A phenylalanine sits on a beta strand of coenzyme PQQ synthesis protein D (PqqD) from Streptomyces, with an arginine next door and a glutamate on a nearby strand. That mix of oily and charged surface is the target for a 63-residue minibinder. Every structure here, and every gain, loss or tie, is a computational estimate rather than a measurement.

Target: MAAPHPFGPEAVPRRSMSARMRKFRGKLIVANGPHAVELDEIGTFVFKRVDGQATVQGIAEQLAAEYDVSVQVAAEDIGELLADLAGSGVVEATAP

Starting binder: QPIRIDLEELRAVVALRPEDIRGVRFHGVRARRTAKGDIVINFRYSVNGRLYPPVRFRILRFR

Predicted starting complex, target first:
């Protein structure tokens, strides 16, 4: 967490090919190997837009419009969220 | 703040594989809250007597 992470505004996140997901009682649960994550509302919004094409900045623009928050704050929060999800093996940054 | 552990949710985590897990038993279930407010549940499970590696299940919390 103290180290830099690869999910700055220009980063293009993608879902890990080995991750699995399902809904349980209306909540999205994503798992890879020994790790699983239940996403909250914001995490679900972001994860649904992780497709290997959208940048963090682009997802942040959509989040900011939907939740009426600044794009810069959204991008920072999304970057931290994606770093946490990458630690659980469910997303990755694409190589340039 | 008390942490509620929903064993059916843990079954859903285990059932992300397509296999039948009707014989699942949970072992060593421990929960904690992180500084960010997330809940982390660490557990092991067995299916028909076979013990599987530990699972770390993180529940993101409303922020």
């Amino acid at each position: 967490m103290a180290a830099p992470h690869p999910f700055g505004p220009e980063a293009v996140p993608r879902r890990s090919m080995s991750a699995r997901m399902r809904k349980f009682r209306g909540k999205l649960i994503v798992a890879n190997g020994p790790h699983a994550v239940e996403l909250d509302e914001i995490g679900t919004f972001v994860f649904k837009r992780v497709d290997g094409q959208a940048t963090v900045q682009g997802i942040a623009e959509q989040l900011a419009a939907e939740y009426d928050v600044s794009v810069q704050v959204a991008a920072e929060d999304i970057g931290e969220l994606l770093a946490d999800l990458a630690g659980s093996g469910v997303v990755e940054a694409t190589a340039p | 703040q008390p942490i509620r552990i929903d064993l059916e949710e843990l079954r859903a985590v285990v059932a992300l594989r397509p296999e039948d897990i009707r014989g699942v038993r949970f072992h060593g279930v421990r929960a904690r809250r992180t500084a960010k407010g997330d809940i982390v549940i660490n557990f092991r499970y067995s299916v028909n007597g076979r013990l599987y590696p530990p699972v770390r299940f993180r529940i993101l919390r409303f922020r």

The binder's first helix lies against target F24 and I29, while its fourth strand pairs with the backbone of target P34, A36 and E38. Each mutant is built on the current lead, initially this starting design.

## Mutant 1: V13F+R61I

In the predictions, V13F+R61I appears to compromise binding severely. Binder V13 normally nestles against target I29 and A36, while loop residue R61 only grazes target D40. The mutant has no reliable pose. A phenylalanine may be too bulky beneath the helix, though the two mutations cannot be separated.

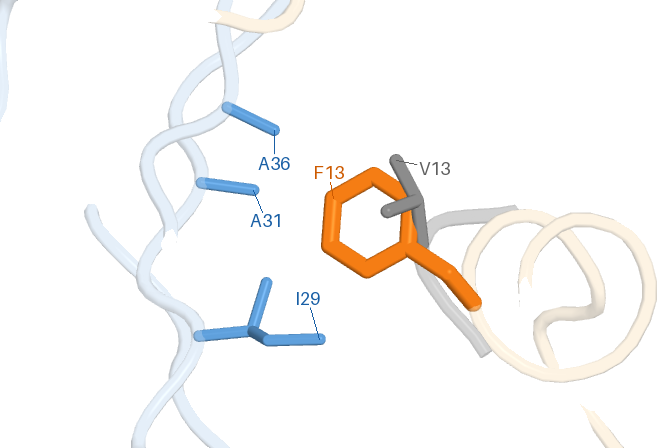
V13F overlaid on the earlier pose, with the old side chain gray, the new one orange, and target I29, A31 and A36 blue. In every panel, a dashed line is a polar contact in that particular model; the text follows the consensus of the predictions, so the two can differ.

## Mutant 2: E9L+L60M

With E9L+L60M, predicted affinity stays about where it was. Leucine at binder position 9 keeps the contact with target F24 and removes a negative charge near target E38. On the binder's strand, methionine retains leucine's contacts and reaches target L81. Some packing against target I29 and A36 is lost, perhaps offsetting any benefit, and the lead stands.

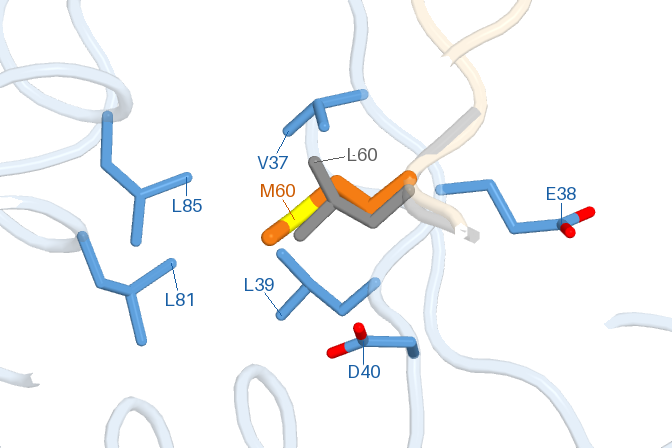
L60M beside target V37, E38, L39, D40 and L81.

## Mutant 3: E9R+R56E

The E9R+R56E variant is predicted to bind much like the current lead and is not kept. Binder R9 forms a salt bridge with target E38 but sits near target R25, trading one like-charge neighbor for another. Binder E56 preserves the hydrogen bonds to target P34 and A36, which run through the backbone.

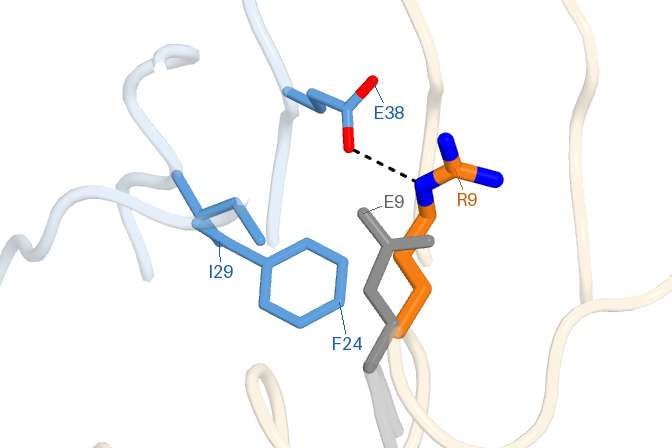
E9R with target F24, I29 and E38.

## Mutant 4: F57Q

Judged against the current lead, F57Q sharply diminishes predicted binding. The binder's ring had rested on target I29, A36, V37 and E38, and with glutamine no dependable pose emerges. This single mutation suggests that strand pairing needs hydrophobic packing to support it.

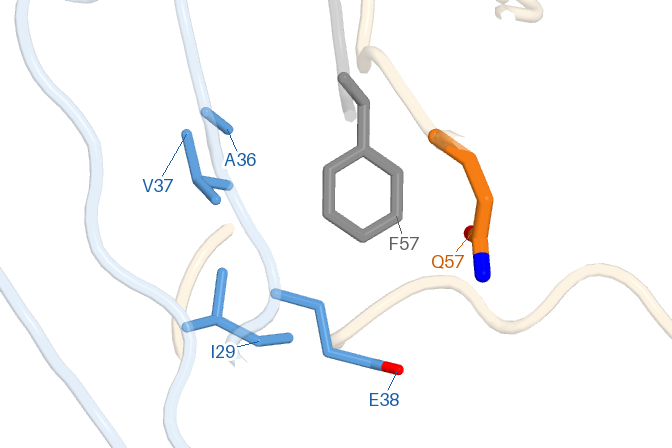
F57Q placed on the earlier pose, near target I29, A36, V37 and E38.

## Mutant 5: K36R

By the calculations, K36R appears neutral, so lysine stays. Either side chain reaches from this binder loop to form a salt bridge with target D84, and the two positive groups seem interchangeable here.

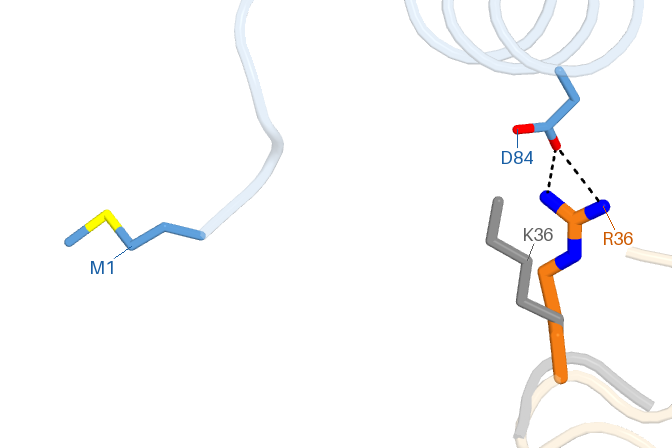
K36R with target M1 and D84.

## Mutant 6: V55I+R56P

With V55I+R56P, computed affinity falls steeply, and the binder cannot be placed with confidence. Binder V55 only brushes target P34, but binder R56 hydrogen-bonds to the backbone of target P34 and A36. Proline lacks an amide hydrogen and distorts strands, making it the likelier culprit.

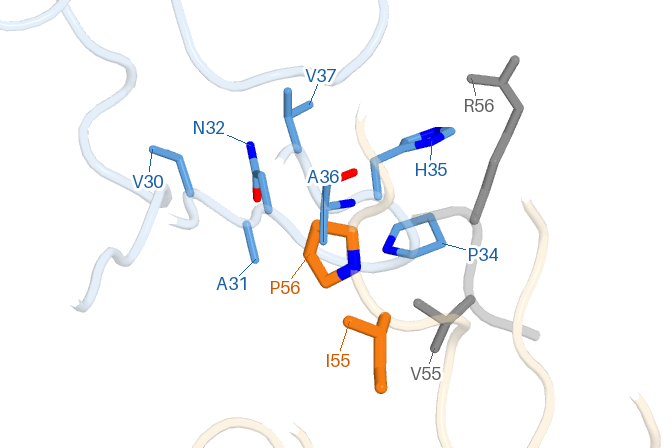
V55I+R56P laid over the earlier pose, alongside target P34, H35 and A36.

## Mutant 7: F62W

The F62W variant is predicted to be a far weaker binder than the current lead. Binder F62 sits in the terminal loop and hardly meets target D40, yet tryptophan leaves no convincing pose. The contacts do not explain this loss.

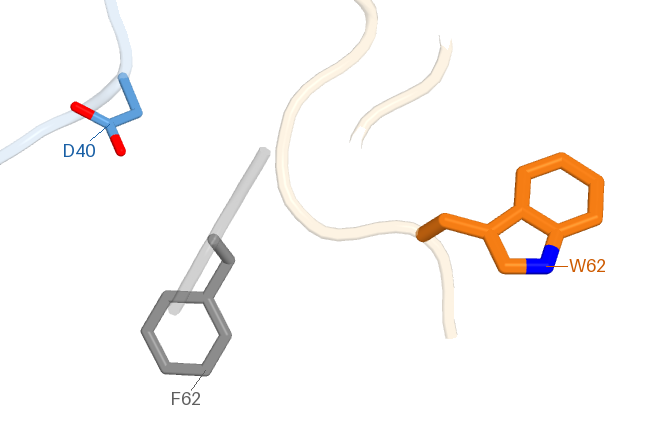
F62W superimposed on the earlier pose, next to target D40.

## Mutant 8: E8H+R56Y+F57I

Against the current lead, E8H+R56Y+F57I confers much poorer modelled binding, with no trustworthy pose. Binder E8 had only skimmed target F24 and R25, while binder R56 and F57 supplied strand pairing and packing. Losing the ring at 57 is a plausible cause, as in F57Q, though the other mutations may contribute.

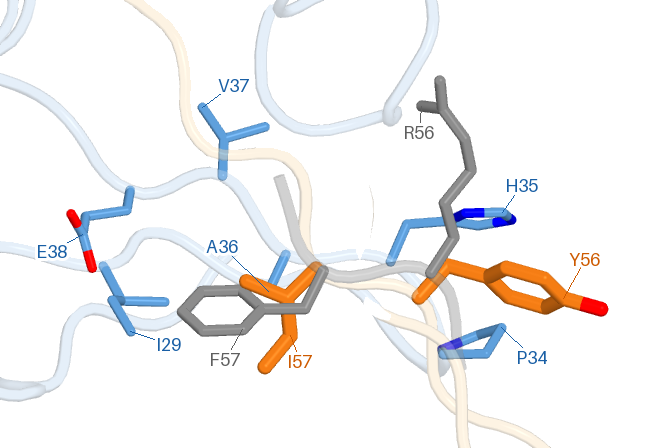
R56Y+F57I with target I29 and P34 through E38.

## Mutant 9: E8R+E9L

In the model, E8R+E9L appears to boost binding, and it becomes the current lead. Binder R8 and L9 both lean on target F24, and the like-charge pairing with target E38 disappears, although R8 is close to the positive target R25. Binder A12 gains a backbone hydrogen bond to target R22, while binder V13 and L16 lose some packing. Better coverage of F24 may explain the gain, but neither mutation is tested alone here.

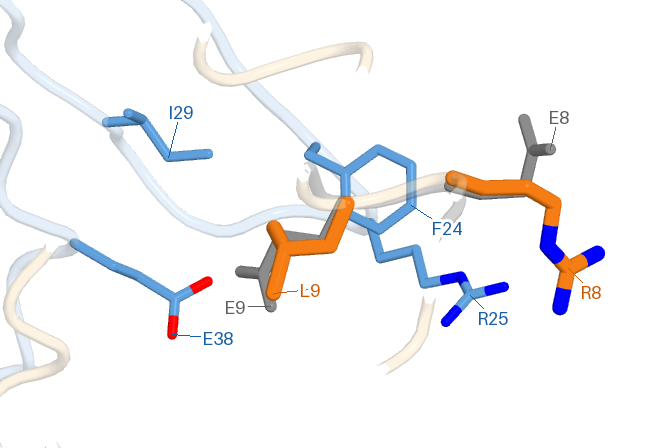
E8R+E9L around target F24, R25, I29 and E38.

## Mutant 10: P54Y+L60E

With P54Y+L60E, expected affinity drops sharply and the pose becomes uncertain. Binder P54 has little contact with target P34, whereas binder L60 lies against target V37, L39 and D40. Glutamate there would replace hydrophobic packing with a negative charge near D40, a likely mismatch.

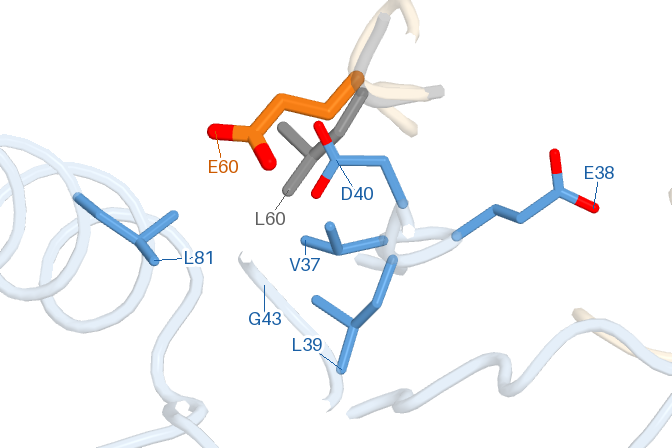
L60E mapped onto the earlier pose, among target V37, L39, D40 and L81.

## Mutant 11: L9R+R17Y

The L9R+R17Y variant is about level with the current lead in predicted binding and is set aside. Binder R9 still touches target F24 and again bridges to target E38 while approaching target R25. Binder position 17, previously without a steady partner, hydrogen-bonds to the backbone of target G33. These additions may be offset by binder R8 leaving F24 and binder A12 losing its hydrogen bond.

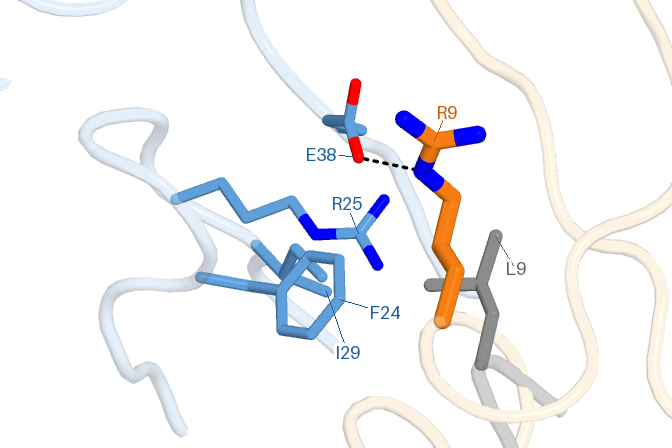
L9R beside target F24, R25, I29 and E38.

## Mutant 12: L60Y+R63K

Compared with the current lead, L60Y+R63K diminishes predicted binding. Binder Y60 keeps the backbone bond to target E38, but its packing shifts from target V37, L39 and D40 to L81 and D84. Binder R63 had a backbone hydrogen bond to target D40 and a salt bridge with D84; lysine merely rests against target D77. The cost could come from either position.

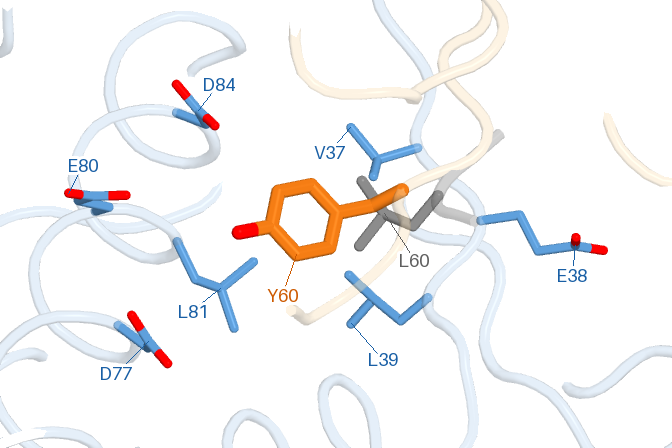
L60Y with target V37, E38, L39, L81 and D84.

## Mutant 13: V13L+F62L

According to the predictions, V13L+F62L appears to damage binding badly, leaving no credible pose. In the lead, binder V13 makes a backbone hydrogen bond to target R22, and binder F62 scarcely reaches target D40. Both positions also changed in earlier heavy losses, so either could be responsible.

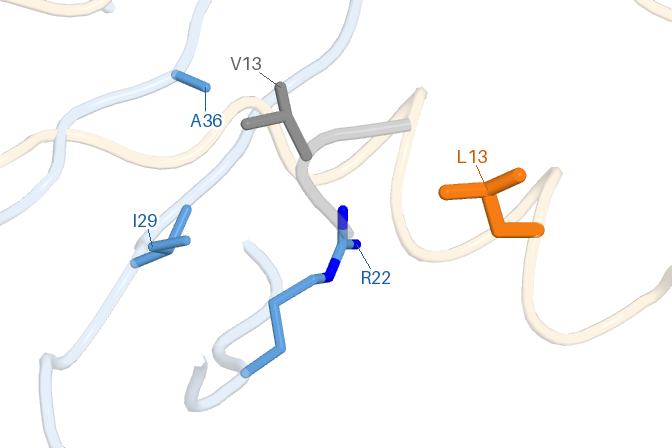
V13L overlaid on the earlier pose, by target R22, I29 and A36.

## Mutant 14: L9K+F57S

With L9K+F57S, modelled affinity plunges. Binder K9 keeps contact with target F24 and adds a salt bridge to target E38. Binder S57, however, only grazes target A36, where phenylalanine covered A36, V37 and E38. The new charge pair apparently cannot make up for the missing ring.

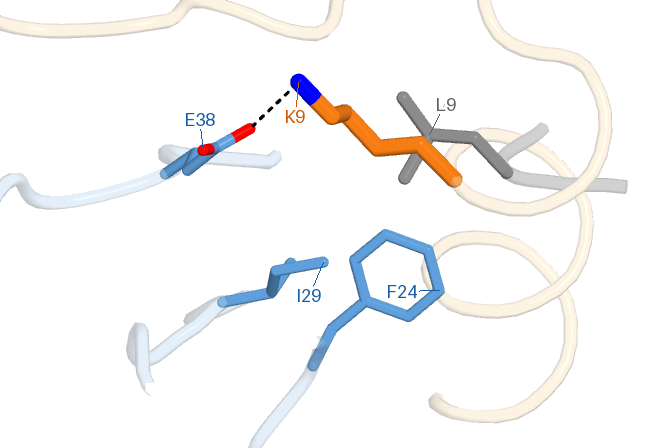
L9K near target F24, I29 and E38.

## Mutant 15: L9Y+A15F+L60H

The L9Y+A15F+L60H variant is predicted to be a stronger binder and takes over as the current lead. Binder Y9 lies against target F24 and hydrogen-bonds to target E38, suiting both neighbors without adding charge. Binder F15 spreads across target R20, M21, R22 and A31, where alanine hardly reached R22.

Binder H60 keeps the backbone bond to E38 and shifts its packing to target L81, while binder F62 settles against target L63, D77 and I78. Binder R8 leaves F24, and binder A12 loses its hydrogen bond. The broader packing probably helps, but no single mutation can take the credit.

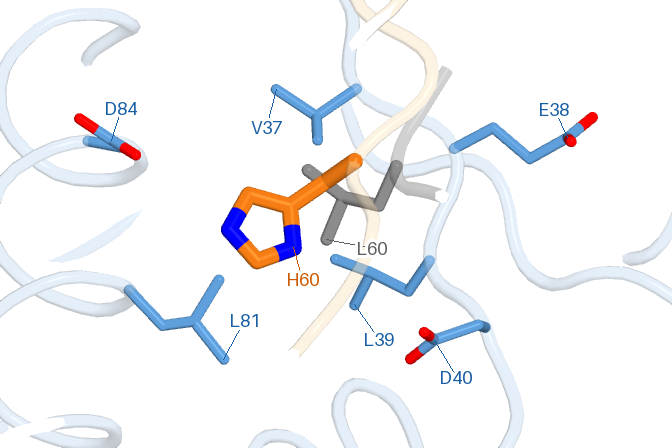
L60H with target V37, E38, L39, D40 and L81.

## Mutant 16: R8E

Judged against the current lead, R8E improves computed binding and is carried forward. Arginine had placed a positive charge beside target R25; glutamate forms a salt bridge with it and also touches target F24. This restores the starting residue, hinting that the gain in mutant 9 owed more to E9L, or that the preference at position 8 depends on its neighbors.

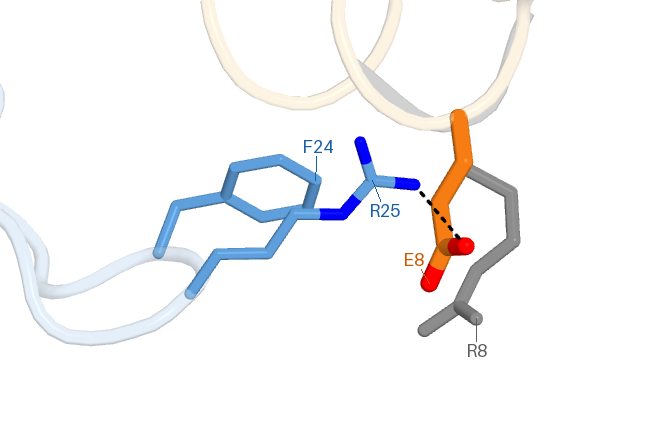
R8E next to target F24 and R25.

## Mutant 17: R56E+H60L

In the calculations, R56E+H60L appears to weaken binding greatly, so the lead is unchanged. The strand's backbone bonds survive, but binder position 60 trades target L81 for V37, and binder E8 slips off target F24. R56E was tolerated in mutant 3, which casts suspicion on H60L, although neither is isolated and leucine served in earlier leads.

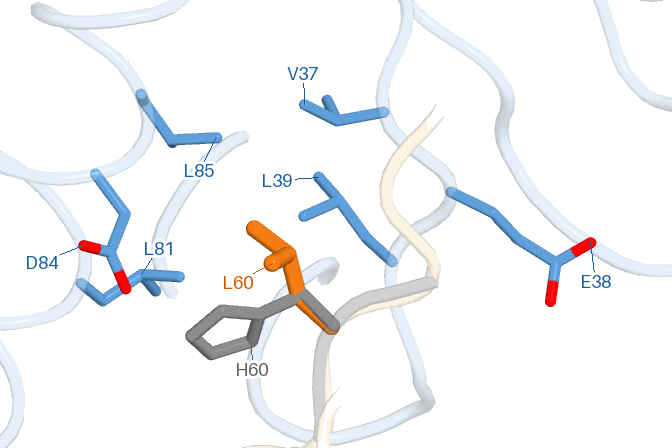
H60L among target V37, E38, L39 and L81.

## What this target wants

The best design is mutant 16, which carries E9Y+A15F+L60H relative to the start. It is predicted to bind far better than the starting design, with a confidently modelled interface.

Final binder: QPIRIDLEYLRAVVFLRPEDIRGVRFHGVRARRTAKGDIVINFRYSVNGRLYPPVRFRIHRFR

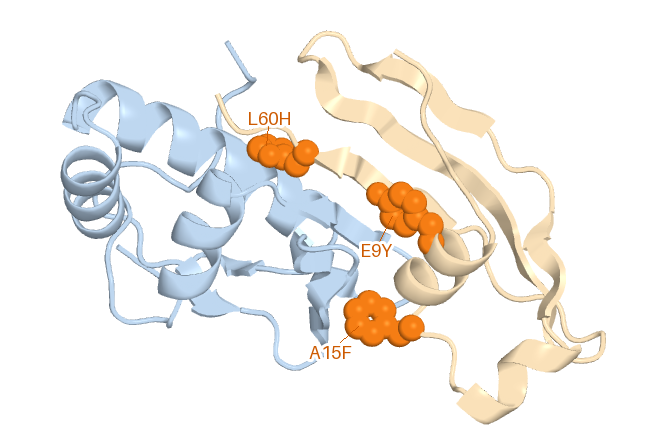
The final complex, with the target pale blue, the binder pale orange, and the E9Y, A15F and L60H side chains as orange spheres.

The predictions favor a binder strand whose positions 56, 58 and 60 pair with the backbone of target P34, A36 and E38, supported by phenylalanine at binder position 57. Every mutant that replaces this ring fares much worse. Farther along, the favored combination has binder H60 against target L81, binder F62 among target I42, L63 and I78, and a positive residue at binder position 36 facing target D84.

Around target F24, they favor glutamate at binder position 8 to meet target R25, and tyrosine at 9 to combine packing with a hydrogen bond to target E38. Phenylalanine at binder position 15 covers target R20 through R22, though the evidence for binder Y9, F15 and H60 comes mainly as a group.

The predictions argue against proline in the pairing strand, tryptophan at binder position 62, larger residues at 13 and a negative charge at 60. Of these warnings, only the tryptophan rests on a single mutation.